Designing a minibinder against a Betaproteobacteria thioesterase

The target is a thioesterase from Betaproteobacteria: MPWDYPQAYTMPLQPQAQDIDGLQHTNNAVYVRWCEAIGWSHSEALGLALADYHRLDRAMAIRSATYDYLLATRLGEPLTLATWLTASDGKMTMERRFQLIRNSDQATVLRGRWELVCVDISAGRPRRLPPEFSAIYLQAVVG

The starting binder is: SESFEEKIERNNNKIRTYAMKVKLEYARGLAKGDDAERAEARAILESALAIMEKKFPGKVDPEVYRAHKALLAELS

Here is the predicted structure of the unmutated complex.
Amino acid sequence: MPWDYPQAYTMPLQPQAQDIDGLQHTNNAVYVRWCEAIGWSHSEALGLALADYHRLDRAMAIRSATYDYLLATRLGEPLTLATWLTASDGKMTMERRFQLIRNSDQATVLRGRWELVCVDISAGRPRRLPPEFSAIYLQAVVG
Amino acid sequence: SESFEEKIERNNNKIRTYAMKVKLEYARGLAKGDDAERAEARAILESALAIMEKKFPGKVDPEVYRAHKALLAELS
């Protein structure tokens, strides 16, 4: 797979009937939902799940998101979605990136990027990464 | 021969296993500390075990899984 980064965390996807719009293409919002799903799955694989966020009163909130829709996809096409943590300031922020590849020809059909900021859940205020987040997330940053 | 989906899952399981080793070592460091640090280590290990059991059953190296259980038992 021509992934942009090493150590891709991946999931297989196929557009389902409910994902298709009136142009017979995958609805753009579906890609966003897939990116959110793999983002959660990757955090769980790293050992930080929703229960840990509540225990620590900390979450990684999306401050901004960019999606480049490069090729349309159709019902039933096998796809592979990848995600990485690609940068951090070591204190409050992280960057997450996504790449979606069509399995048939290995073409990149979408790229995504999130700017994440650590916040407390109780008030939604920006906060420093707790030590557990630093120990777990920062070691996973690639690039 | 191994299918495409099997290759994907094998690679993800390597990532999952490596990450859980890192979490285990972090917890081991805390386990050597004071009462507050040991309590934090217990919470971390309980979370890791719940993830491995509920989200990724059979996906993490059994030795790493058992090492989490053993350390939690020592702290309990």
């Amino acid at each position: 797979m021509p992934w942009d980064y090493p150590q891709a965390y991946t999931m297989p996807l196929q557009p389902q009937a409910q994902d298709i719009d009136g142009l017979q293409h995958t609805n753009n919002a579906v890609y966003v939902r897939w990116c959110e799903a793999i983002g959660w799955s990757h955090s769980e694989a790293l050992g930080l799940a929703l229960a840990d966020y509540h225990r620590l009163d900390r979450a990684m909130a999306i401050r901004s998101a960019t999606y480049d829709y490069l090729l349309a996809t159709r019902l039933g096409e096998p796809l592979t979605l990848a995600t990485w943590l690609t940068a951090s300031d070591g204190k409050m922020t992280m960057e997450r990136r996504f790449q979606l590849i069509r399995n048939s020809d290995q073409a990149t059909v979408l790229r995504g990027r999130w700017e994440l900021v650590c916040v407390d859940i109780s008030a939604g205020r920006p906060r420093r990464l707790p030590p557990e987040f630093s120990a777990i997330y920062l070691q996973a940053v690639v690039g | 021969s191994e299918s495409f989906e099997e290759k994907i899952e094998r690679n993800n399981n390597k990532i999952r296993t490596y990450a859980m080793k890192v979490k285990l070592e972090y917890a081991r460091g805390l386990a050597k500390g004071d009462d507050a640090e040991r309590a934090e280590a217990r919470a971390i290990l309980e979370s890791a075990l719940a993830i491995m059991e509920k989200k990724f059953p059979g996906k993490v190296d059994p030795e790493v899984y058992r090492a989490h259980k053993a350390l939690l038992a020592e702290l309990s």

All structures and outcomes here come from computational predictions of the interface, not from measurements.

Problem: How does the binder fare with glutamate in place of both Asn12 and Ala43?

Solution: The calculation strongly disfavors the pair and finds no reliable pose. Asn12 normally rests against target Tyr9 and hydrogen-bonds to the Thr10 backbone, while Ala43 only grazes target Arg55. Losing that hydrogen bond may matter, but neither mutation is isolated.

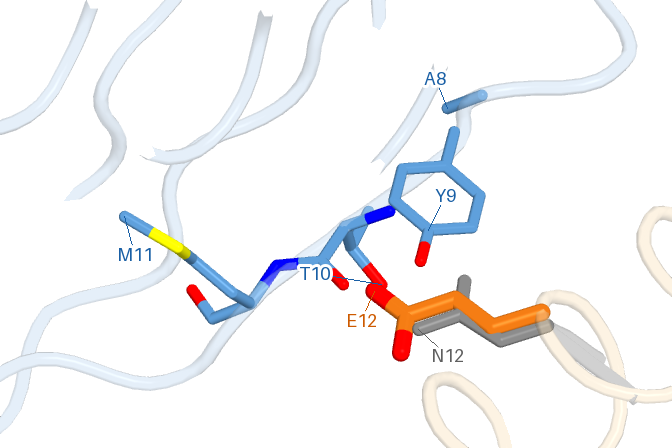
Glutamate (new, orange) in place of Asn12 (old, gray), overlaid on the starting pose, with target Ala8 to Met11 in blue. In every panel, a dashed line is a polar contact in that particular model; the discussion ignores those that don't recur across predictions.

Problem: What about threonine in place of binder Ala19?

Solution: It is predicted to impair binding severely. Alanine, on the first helix, sits against target Leu46; threonine yields no dependable pose, perhaps because a branched side chain crowds this spot.

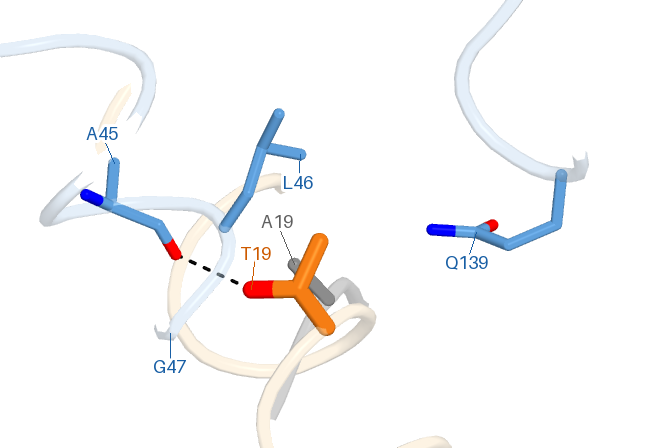
Threonine in place of Ala19, with target Ala45, Leu46 and Gly47.

Problem: What does valine in place of Ile44 do on the binder's second helix?

Solution: It is predicted to improve binding, and this variant becomes the current lead. Isoleucine presses against target Glu132, whereas valine just brushes Glu132 and Arg55. Less hydrophobic bulk may suit this charged patch, although binder Lys23 now lies near the like-charged target Arg55.

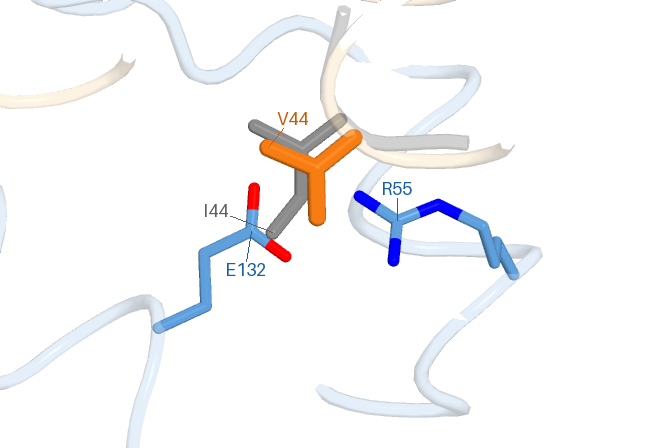
Valine in place of Ile44, with target Arg55 and Glu132.

Problem: How does phenylalanine in place of binder Ile15 compare?

Solution: It comes out far behind in the prediction. Isoleucine lies against target Tyr9, but phenylalanine meets target Ala87, Ser88 and Thr93 to Glu95 in a different pose. The ring may not fit the original site.

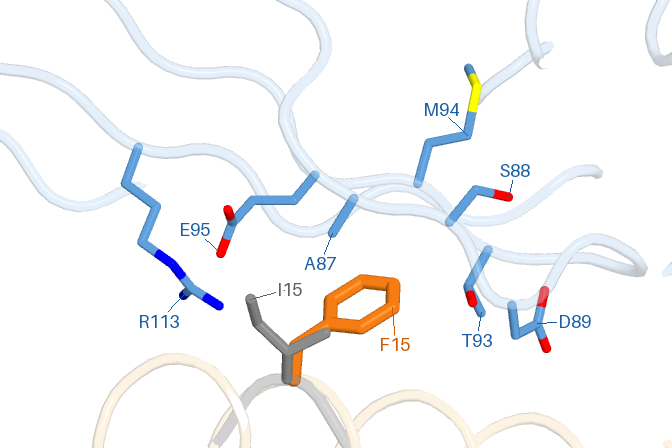
Phenylalanine in place of Ile15, with the lead overlaid on the variant's pose near target Ala87, Ser88 and Met94.

Problem: What follows from asparagine in place of binder Lys55, plus tyrosine in place of Phe56 in the adjoining loop?

Solution: This step is predicted to diminish binding greatly. Lysine's salt bridge to target Glu44 disappears, along with phenylalanine's packing against Glu44 and Ala45. The binder shifts, and the new residues hydrogen-bond to the target backbone at Ser122 and Ile121, apparently a poor exchange.

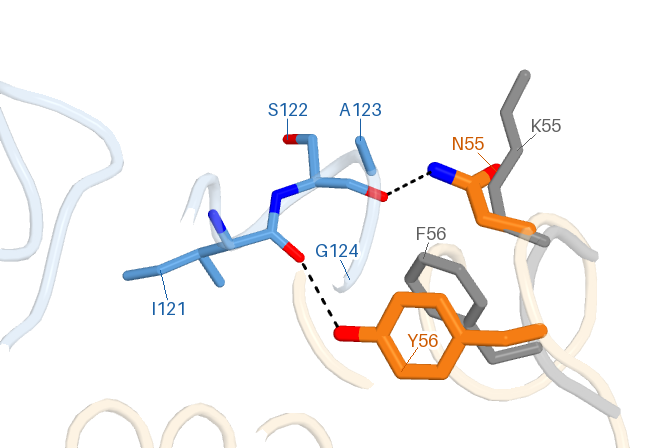
Asparagine and tyrosine in place of Lys55 and Phe56, with the lead overlaid on the variant's pose near target Ile121 and Ser122.

Problem: Suppose the binder has tryptophan in place of Asn12?

Solution: The calculation heavily disfavors it. Contacts with target Tyr9 and Thr10 give way to a different pose, with tryptophan against target Gly124 to Pro126. A bulky ring probably cannot reproduce the small amide's backbone hydrogen bond.

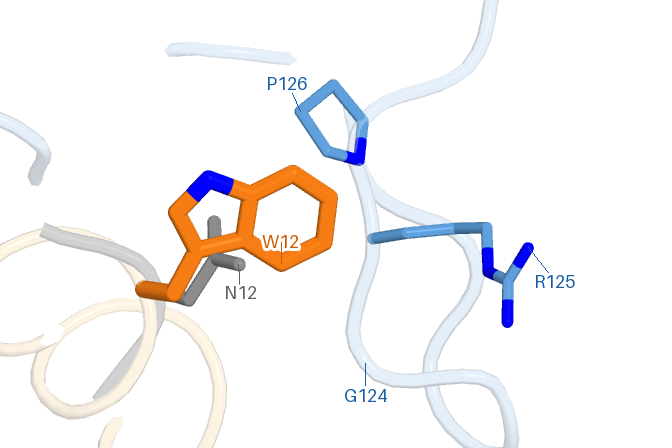
Tryptophan in place of Asn12, with the lead overlaid on the variant's pose near target Gly124 to Pro126.

Problem: What happens with tyrosine in place of both Met20 and Phe56 of the binder?

Solution: The variant falls far behind in the prediction, without a credible pose. In the current lead, methionine covers target Gly47 and phenylalanine meets target Glu44 and Ala45. This step alone cannot say which mutation is responsible.

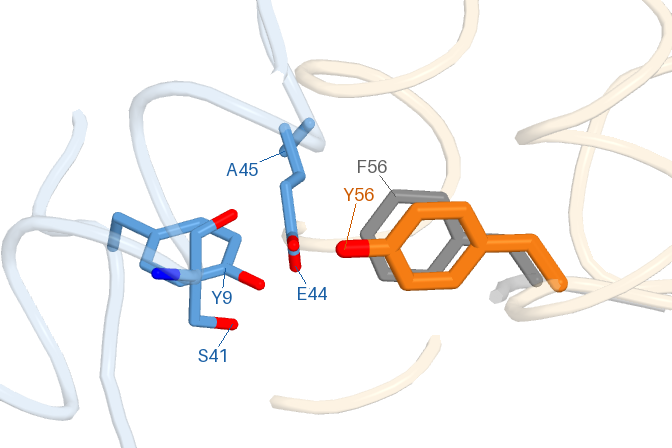
Tyrosine in place of Phe56, overlaid on the lead's pose near target Glu44 and Ala45.

Problem: How about threonine in place of binder Lys7, with isoleucine in place of Val44?

Solution: Together they are predicted to impair binding sharply, and no clear pose emerges. Isoleucine merely restores the starting residue near target Glu132, so suspicion falls on threonine. Yet Lys7 has no consistent target partner in the current lead, and the contacts leave the loss unexplained.

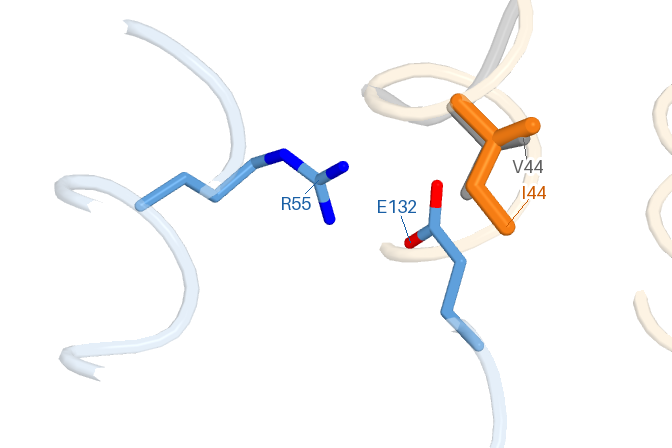
Isoleucine in place of Val44, overlaid on the lead's pose near target Arg55 and Glu132.

Problem: What comes of tryptophan in place of both Lys23 and Ile51 of the binder?

Solution: The pair is strongly disfavored by the calculation, which cannot place it reliably. Lys23 forms salt bridges with target Asp52 and Glu132 and hydrogen-bonds to the Gly47 backbone; Ile51 rests on target Gly47 and Ala49. The mutations remove a charge and may overfill this shared space.

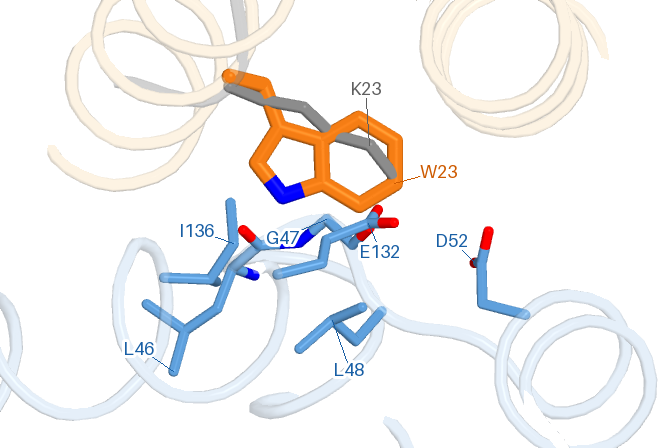
Tryptophan in place of Lys23, overlaid on the lead's pose near target Gly47, Asp52 and Glu132.

Problem: And arginine in place of binder Ile51?

Solution: Binding is predicted to diminish steeply, with no settled pose. The small target loop residues Gly47 and Ala49 probably suit a compact hydrophobic partner better than a long, charged one.

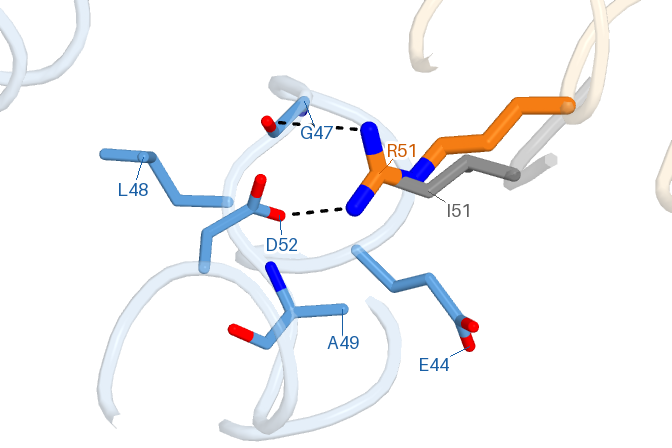
Arginine in place of Ile51, with target Glu44, Gly47 and Ala49.

Problem: What does tyrosine in place of binder Phe56 do by itself?

Solution: It comes out far behind in the prediction. One added hydroxyl leaves no trustworthy pose, suggesting that the ring's niche against target Glu44 and Ala45 cannot accommodate it. This mutation could also account for both earlier losses involving it.

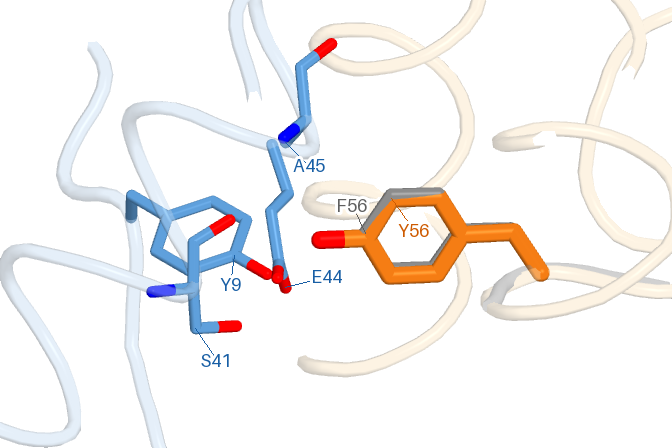
Tyrosine in place of Phe56, overlaid on the lead's pose near target Tyr9, Ser41, Glu44 and Ala45.

Problem: How does asparagine in place of binder Val22 fare?

Solution: The calculation favors it, and it joins Val44 in the current lead. Valine simply leans on target Gln139; asparagine keeps that contact and adds a hydrogen bond, plausibly a better match for a polar neighbor.

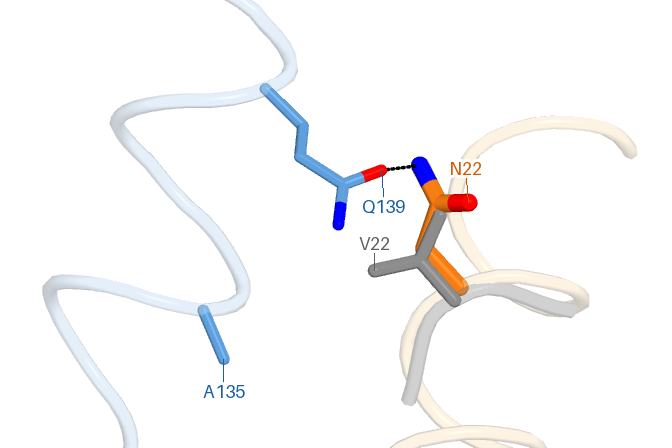
Asparagine in place of Val22, with target Ala135 and Gln139.

Problem: What about glutamine in place of binder Lys23?

Solution: It is predicted to impair binding greatly, and the pose becomes uncertain. Lysine touches target Ile136, bonds to the Gly47 backbone and pairs with Glu132. Glutamine can donate hydrogen bonds too, so the missing charge or reach is the likely cause.

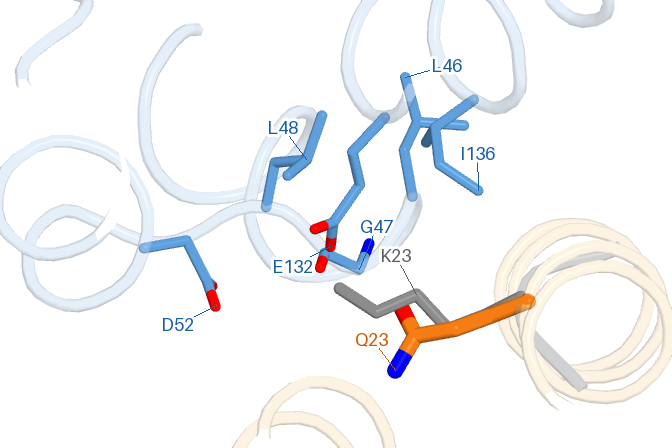
Glutamine in place of Lys23, overlaid on the lead's pose near target Gly47, Glu132 and Ile136.

Problem: Suppose the binder takes valine in place of Ile15 and leucine in place of Ala19?

Solution: The prediction puts this step far behind. Valine contacts target Gln7 and Ala8 instead of Tyr9, while leucine still meets Leu46. Binder Ile8 gains target Met1 and Thr80, but binder Arg16 loses target Tyr9 and Ala45, and binder Met20 loses target Gly47. Leucine may wedge the helix outward, though either mutation could contribute.

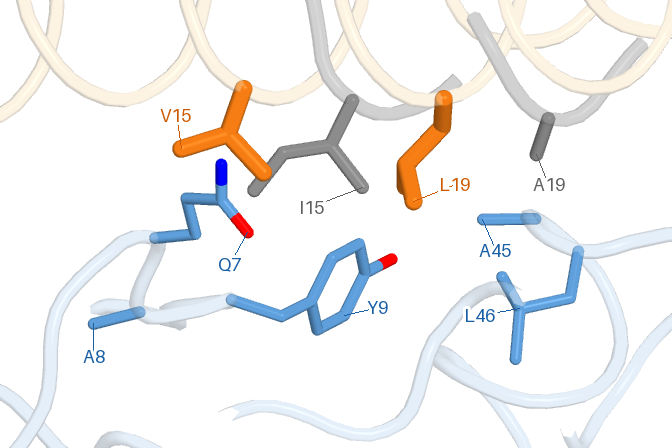
Valine and leucine in place of Ile15 and Ala19, with target Gln7 to Tyr9, Ala45 and Leu46.

Problem: What is the effect of methionine in place of binder Asn11?

Solution: It is heavily disfavored by the calculation, with no convincing pose. Asparagine hydrogen-bonds to the backbone of target Ala8, a link that methionine is unlikely to replace.

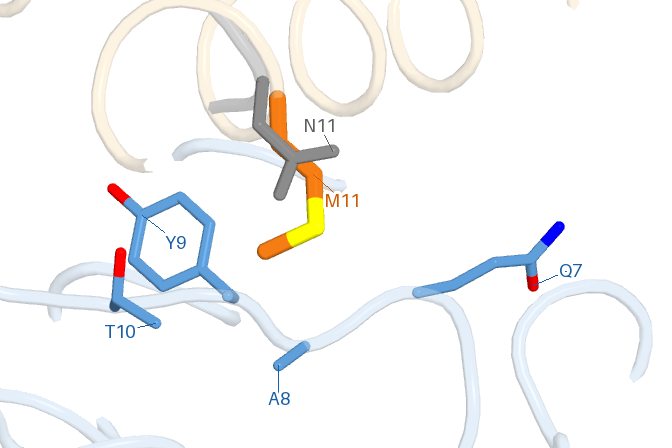
Methionine in place of Asn11, overlaid on the lead's pose near target Gln7 to Thr10.

Problem: What happens with leucine in place of binder Ile8 and glycine in place of Ala19?

Solution: The pair is predicted to boost binding, and both mutations are kept. Isoleucine contacts target Thr10, whereas leucine also reaches Met1 and Thr80. Glycine only skims target Ala45 and Leu46. Binder Tyr18 gains a hydrogen bond to the backbone of target Gln139, while binder Asn22 loses its bond to that residue. Broader packing, a resettled helix or both may explain the gain.

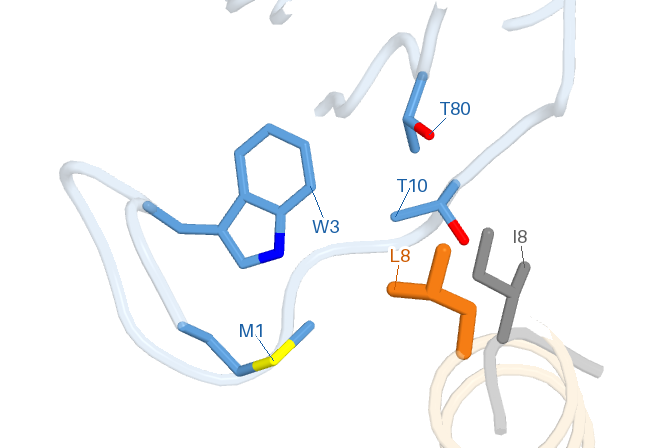
Leucine in place of Ile8, with target Met1, Trp3, Thr10 and Thr80.

The best design overall carries Leu8, Gly19, Asn22 and Val44, and comes out far ahead of the start in the prediction, with a confidently modelled interface: SESFEEKLERNNNKIRTYGMKNKLEYARGLAKGDDAERAEARAVLESALAIMEKKFPGKVDPEVYRAHKALLAELS

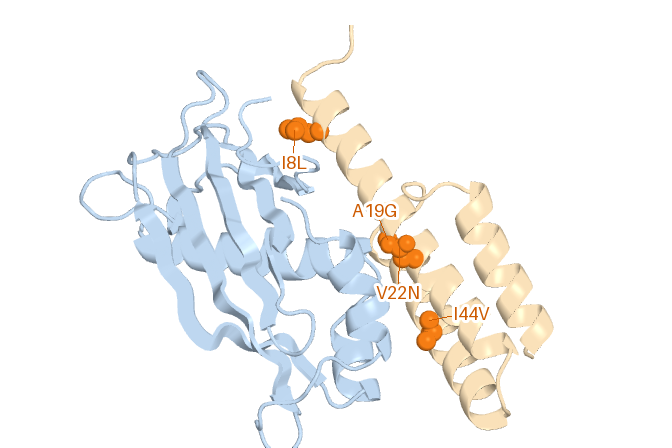
The final complex, with the target pale blue, the binder pale orange and side chains that differ from the start as orange spheres.

Along the binder's first helix, the predictions favor asparagines at 11 and 12 and isoleucine at 15, facing target Ala8 to Thr10, although the Asn11 hydrogen bond is absent from the final model. They favor a tiny residue at 19, opposite target Leu46, and lysine at 23, linking target Gly47 and Glu132. Leucine at 8 is favored together with glycine at 19, and asparagine is preferred to valine at 22.

Further along the binder, the predictions favor valine at 44, hydrophobic isoleucine at 51 over target Gly47 and Ala49, and phenylalanine at 56 against target Glu44 and Ala45. Binder Arg16, Tyr26, Ser47 and Lys55 also supply polar contacts, though none is varied alone. The calculations argue against aromatic bulk at 12 or 15, methionine at 11, branching at 19, a neutral residue at 23, arginine at 51 and even one extra hydroxyl at 56.